A tyrosine in a loop of the target is the landmark of this site, flanked by an aspartate and a lysine, with helical surface nearby. The target is a putative beta-lactamase-inhibitor-like PepSY-like domain-containing protein from Brachyspira, and the binder is a nanobody.

Target sequence: MKKIICTILTLSVLSIYAYGASIALSEVPSKAIAFADKYFADYYLYRATEMGGSYSLIFKGGLKIYVNSNGEWRTVDGGGEEISIAYVEDKVRNAIKKEFPDEKVISIKKNSKNYDIEFKSRRKIAVDLEGNITKKGRW

Starting nanobody: EVQLVESGGGLVQTGGSLRLSCTASGSILSFSNMGWYRQVPGTQYELVAGITKNYRTSYEDSVKGRFTISRDNAKNTLYLQMNSLKPEDTGMYYCAGLLRATGRLSWGQGTQVTVSS

Numbering runs sequentially along each chain and follows no antibody scheme. Every structure and effect described here comes from a computed model of the interface, with nothing measured. All mutations are in the binder, and each mutant is compared with the baseline, the best design so far.

The first mutant, G35K, replaces a CDR1 glycine whose backbone hydrogen-bonds to that landmark, the target's Tyr44. The mutation is predicted to be harmful. No reliable binding mode emerges, perhaps because a long, charged side chain has no room beside the ring.

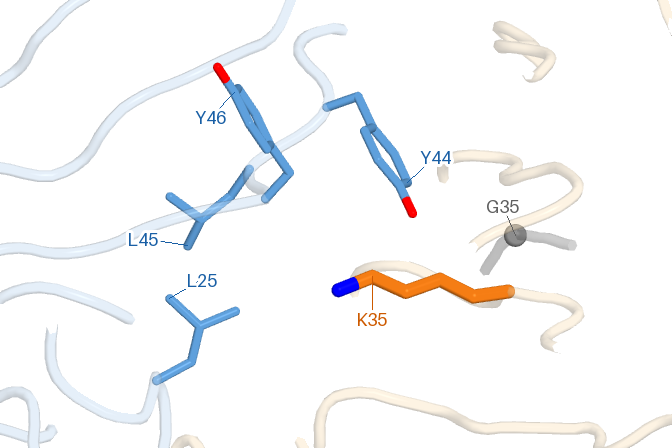
G35K near the target's Leu25, Tyr44, Leu45 and Tyr46, with the old side chain gray, the new one orange and target residues blue. Throughout, dashed lines are the polar contacts of just the one model drawn; the text counts only contacts that most of the models share.

In CDR2, N54H exchanges an asparagine that hydrogen-bonds to the target's Asp42. This is predicted to be harmless. Histidine keeps the bond and also rests against Asp42, apparently an even trade. The baseline stays.

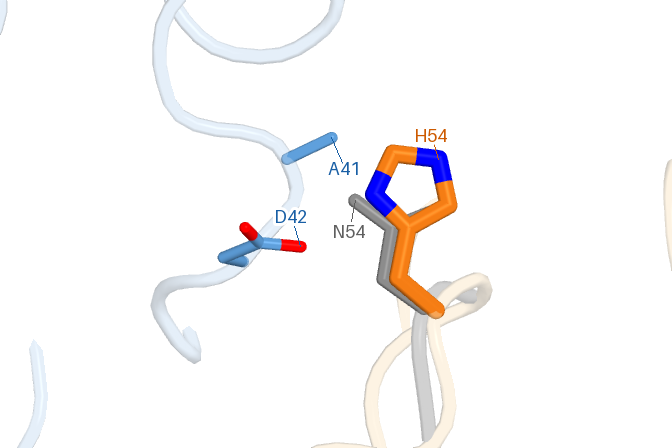
N54H beside the target's Ala41 and Asp42, with the old binder laid onto the new pose.

S32T adds a methyl group to a CDR1 serine that only grazes the target's Asp37. The predicted effect is neutral. Threonine makes fuller contact with Asp37 and the binder shifts, but the mutation is not kept.

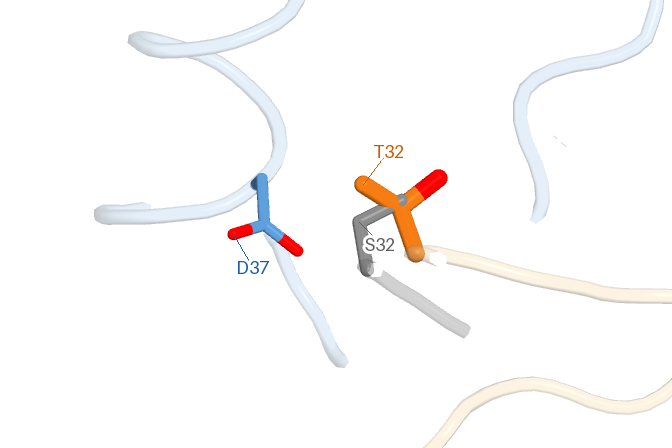
S32T beside the target's Asp37.

R56K and L98I come together. Arg56 in CDR2 lies against the target's Asp42 and forms a salt bridge with it, while Leu98 in CDR3 touches the target's Leu25 and Leu45. The pair is predicted to be harmless, leaving the baseline in place. Both new residues keep their neighbours, but the salt bridge goes, as does a backbone hydrogen bond from the binder's Gly103 to the target's Ser26 as the pose moves. Neither bond seems essential.

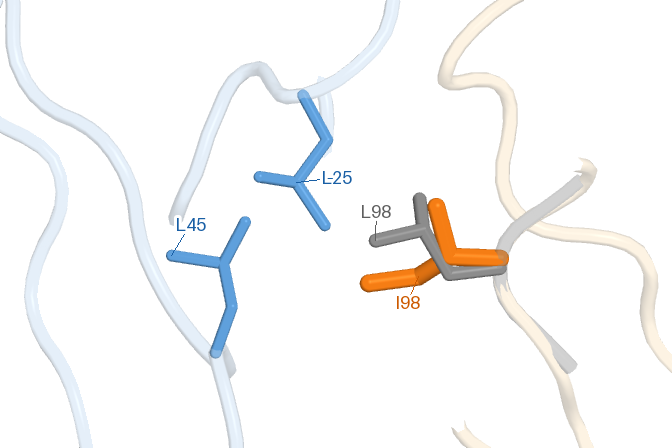
L98I by the target's Leu25 and Leu45, with the old binder laid onto the new pose.

S58G removes a CDR2 side chain that brushes the target's Tyr44 and Lys60. Harm is the predicted result, and the binder's placement becomes uncertain. Such faint contacts hardly explain this; glycine may loosen the strand.

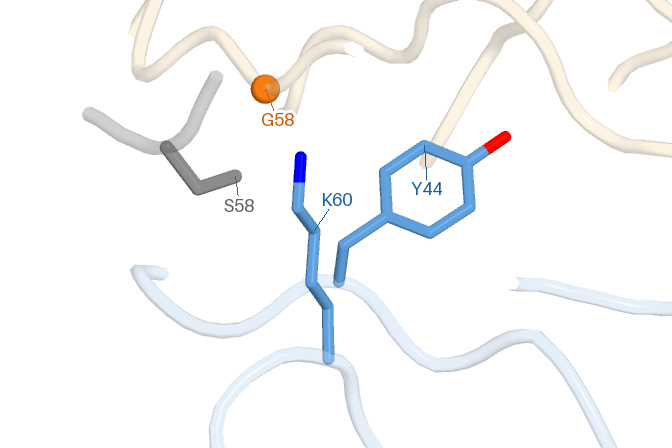
S58G near the target's Tyr44 and Lys60.

The next mutant combines S32N, N33F, T102S and G103N. Ser32 and Thr102 skim the target's Asp37 and Ser26, respectively. Asn33 lies against the target's Tyr44 and hydrogen-bonds to the Leu45 backbone, and Gly103 has its backbone bond to Ser26. The set is predicted to be harmful, yielding no dependable pose. Phenylalanine cannot supply the side-chain hydrogen bond at position 33, though any of the mutations could be responsible.

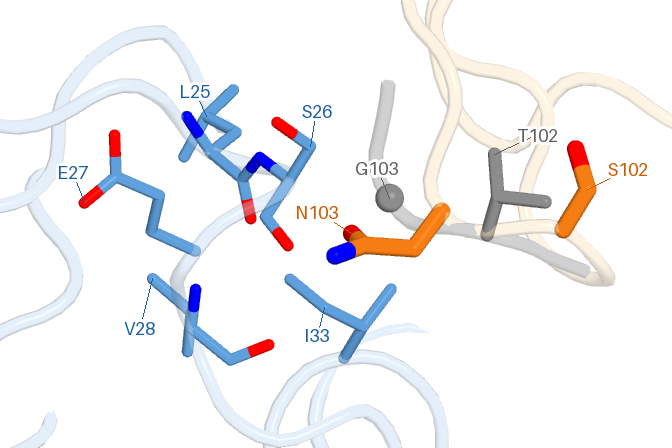
G103N and T102S near the target's Leu25, Ser26, Glu27, Val28 and Ile33, with the mutant laid onto the earlier pose.

G50M puts methionine in place of a CDR2 glycine at the edge of the target's Tyr44. It is predicted to do harm. The complex has no well-defined arrangement, which suggests that the ring needs the space glycine leaves.

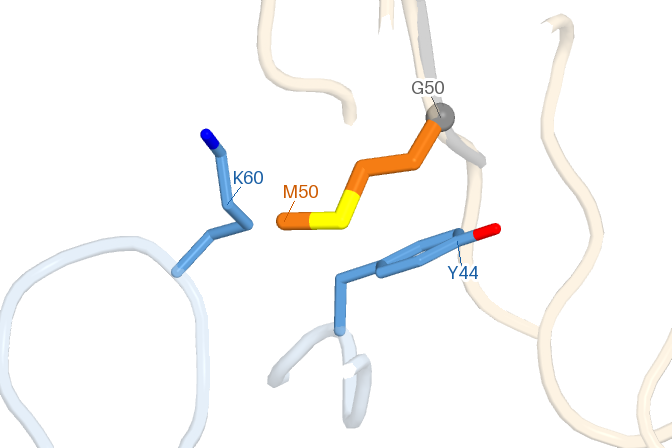
G50M near the target's Tyr44 and Lys60, with the mutant laid onto the earlier pose.

N33R with G35N alters the CDR1 residues that hydrogen-bond to the target's Leu45 backbone and Tyr44, respectively. Together they are predicted to be harmful. The binder finds no convincing placement, and crowding at position 35 could account for that whatever arginine does.

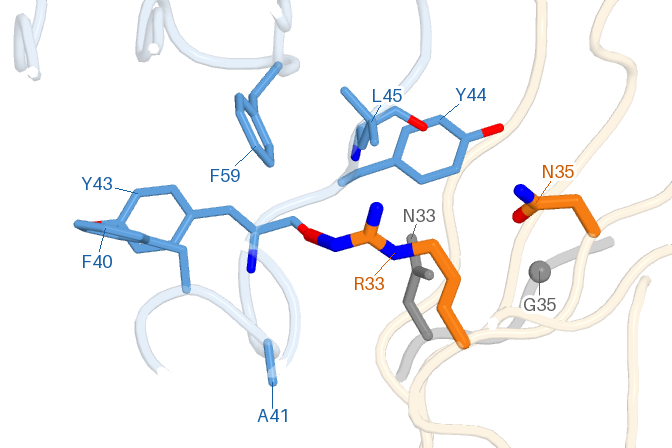
N33R and G35N among the target's Phe40, Ala41, Tyr43, Tyr44, Leu45 and Phe59.

N33Q lengthens by one methylene the asparagine that meets the target's Tyr44 and Leu45 backbone. This mutation is predicted to be strongly helpful, and it becomes the baseline. Glutamine retains both contacts and also nestles against Leu45, which the binder's Leu98 releases as the pose adjusts. The extra reach probably lets the amide hold its hydrogen bond from a better-fitting position.

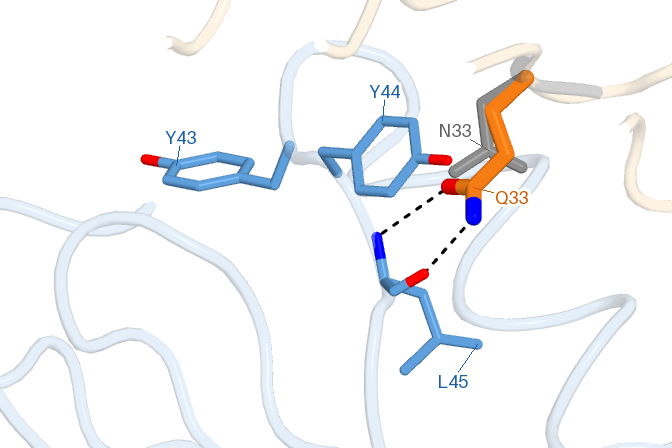
N33Q by the target's Tyr43, Tyr44 and Leu45, with the old binder laid onto the new pose.

R100M removes the charge from a CDR3 arginine that now only grazes the target's Ile33 and Asp37. It is predicted to be harmless and is not carried forward. Methionine leans on Asp37, but the binder's Thr52 loses its packing against the target's Ala41, and Lys53 its hydrogen bond to the Asp37 backbone. Gain and loss may cancel.

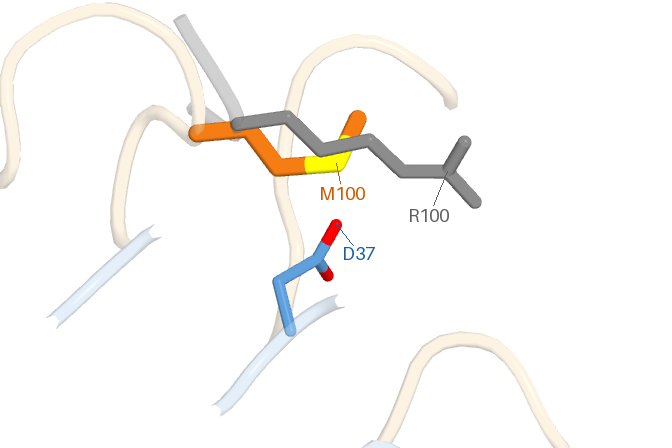
R100M beside the target's Asp37.

S58Y is paired with L105E. Ser58 now rests on the target's Lys60, while Leu105 in CDR3 has no consistent partner. The prediction is helpful, and both mutations join the baseline. Tyr58 spans the target's Tyr43, Tyr44 and Lys60 and hydrogen-bonds to the Asp42 backbone, while Glu105 reaches Leu25. The pose shifts, and the binder's Thr52 stops packing against Ala41. An aromatic ring with a polar tip plausibly suits this loop, but the credit cannot be divided.

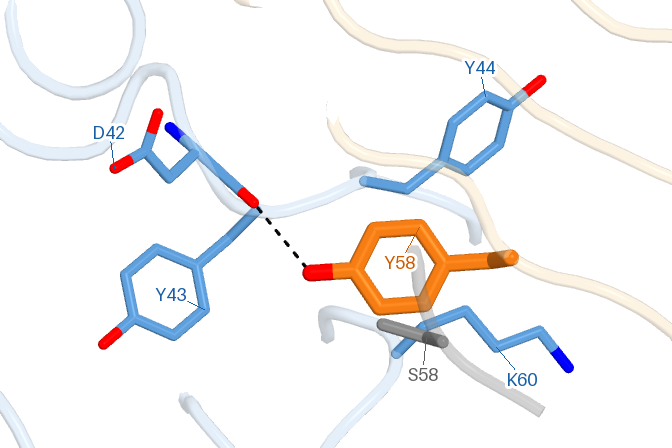
S58Y with the target's Asp42, Tyr43, Tyr44 and Lys60.

M34F and I51W enlarge residues of CDR1 and CDR2 that have only marginal contact with the target's Tyr44. The mutant is predicted to be very harmful. Neither ring engages Tyr44 any further. The binder shifts, regaining the Gly35 bond to Tyr44 and pairing its Glu60 with the target's Lys60, but Asp37 loses its backbone bond to Lys53 and its salt bridge to Arg100. These positions usually face the nanobody core, so the bulk may distort the binding surface.

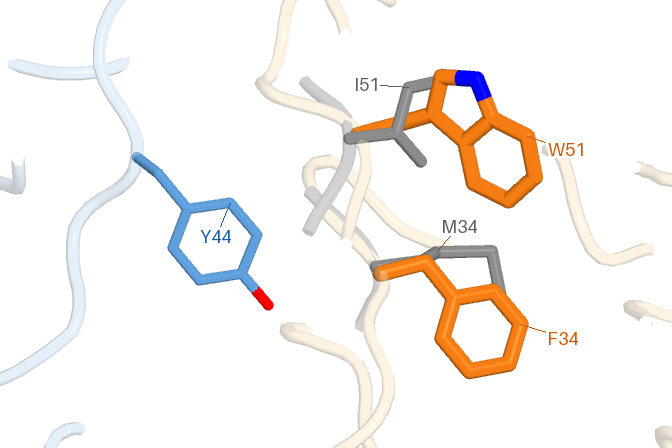
M34F and I51W near the target's Tyr44.

K53R changes a CDR2 lysine that touches the target's Ala41 and holds Asp37 through a salt bridge and a backbone hydrogen bond. The swap is predicted to be helpful and enters the baseline. Arginine makes the same contacts, while the binder's Tyr58 and Arg104 slip off the target's Tyr43 and Ser26. The contacts do not explain the gain, though the broad guanidinium group may bond with better geometry.

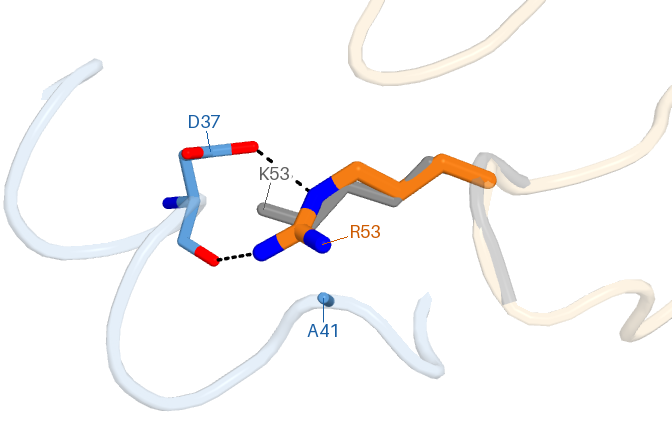
K53R with the target's Asp37 and Ala41.

G35F and T102Y place aromatic rings where the old residues just brush the target's Tyr44 and Ser30, respectively. Severe harm is predicted, with no trustworthy pose. That fits a lack of space at position 35, although Tyr102 may contribute.

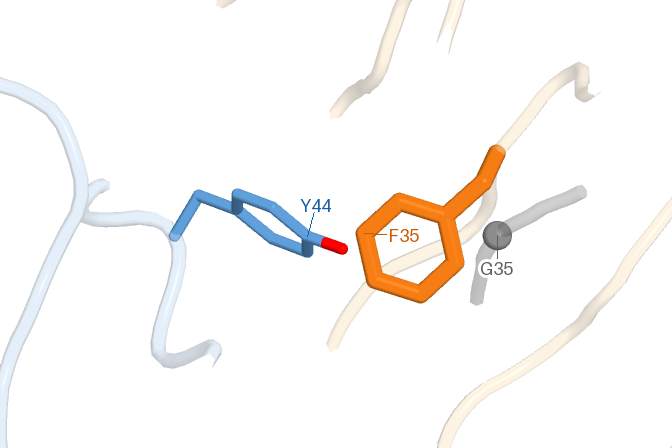
G35F near the target's Tyr44.

Another mutant carries S32I, N54L, R56K and G103Y. Ser32 grazes the target's Asp37, Asn54 touches Ala41 and hydrogen-bonds to Asp42, and Arg56 forms its salt bridge with Asp42. Gly103 skims the target's Leu25, Ser26 and Ile33. The combination is predicted to be helpful and becomes the baseline. Ile32 settles against Asp37, Leu54 covers Ala41 and Asp42, Lys56 stays on Asp42 without the bridge, and Tyr103 lies across the target's helical Ser30, Ile33 and Ala34. Elsewhere, Tyr58 regains Tyr43 and Arg100 packs less against Asp37. Added nonpolar coverage seems to outweigh the lost polar bonds, but no single mutation can be credited.

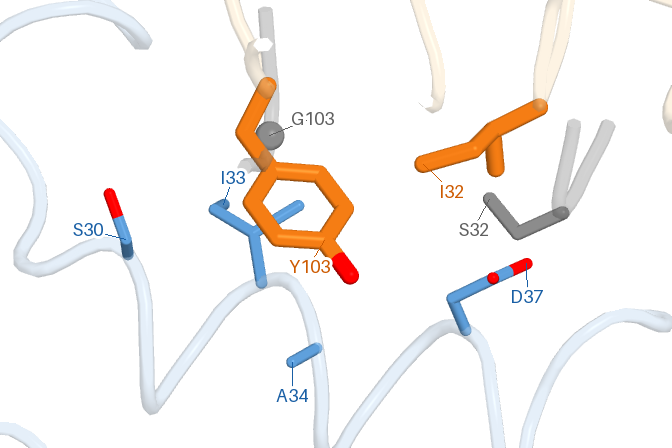
G103Y and S32I with the target's Ser30, Ile33, Ala34 and Asp37.

R53Y with L54N replaces the arginine bonded to the target's Asp37 and the leucine covering Ala41 and Asp42. This mutant is predicted to be harmful. Asn54 recovers its hydrogen bond to Asp42, but Tyr53 merely grazes Ala41, and the binder's Thr52 loses its bond to the Ala41 backbone. Letting go of Asp37 is a likely cause, though the loss of leucine may matter too.

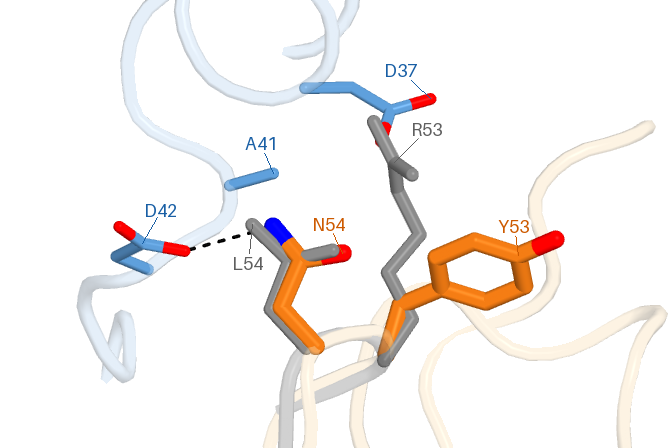
L54N and R53Y with the target's Asp37, Ala41 and Asp42.

G35L adds a branched hydrocarbon to the glycine bordering the target's Tyr44. The predicted effect is highly harmful. Leucine does meet the ring, but the binder moves, and its Tyr37 loses a hydrogen bond to Tyr44, Leu47 leaves the target's Lys60, and Thr52 leaves Asp42. A new backbone bond from Tyr103 to the target's Ser26 does not compensate. The side chain appears to wedge the surfaces apart.

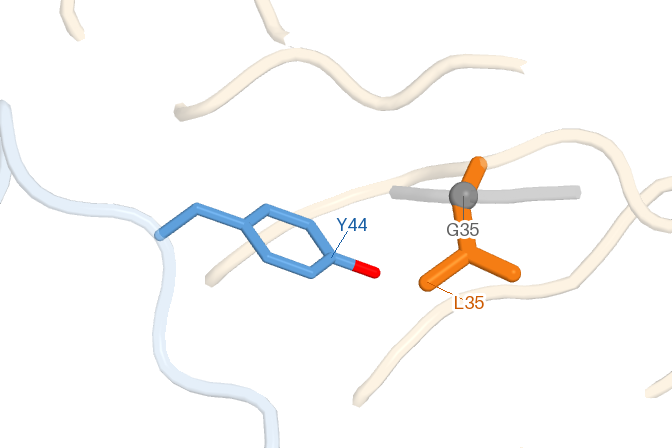
G35L beside the target's Tyr44.

The best design carries S32I, N33Q, K53R, N54L, R56K, S58Y, G103Y and L105E. It is predicted to be far better than the start, with a confidently modelled interface.

Final nanobody: EVQLVESGGGLVQTGGSLRLSCTASGSILSFIQMGWYRQVPGTQYELVAGITRLYKTYYEDSVKGRFTISRDNAKNTLYLQMNSLKPEDTGMYYCAGLLRATYRESWGQGTQVTVSS

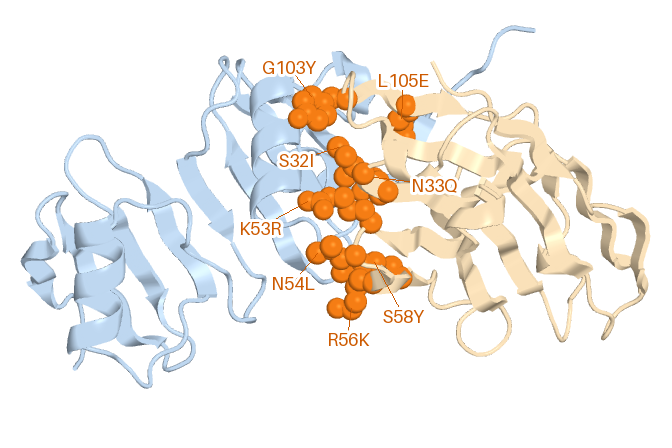
The whole final complex, with the target pale blue, the binder pale orange and side chains that differ from the start as orange spheres.

The predictions favor a binder built around the target's Tyr44. Gln33, Thr52, Tyr58 and the framework's Leu47 surround the ring, and the framework's Tyr37 hydrogen-bonds to it. Polar groups should also reach the target loop's backbone, as Gln33 does at Leu45, Thr52 at Ala41 and Tyr58 at Asp42.

The target's Asp37 appears to want a positive partner at binder position 53, preferably arginine, while the charge at 100 looks dispensable. Its Asp42 tolerates packing in place of side-chain bonds from positions 54 and 56. Tyrosine at binder position 103 to cover the helix, isoleucine at 32 and glutamate at 105 are favored too, though only as parts of combinations.

The predictions argue against any of the side chains tried in place of the binder's Gly35, against methionine at 50 or glycine at 58, and against large aromatics together at 34 and 51. Above all, they favor leaving room for Tyr44.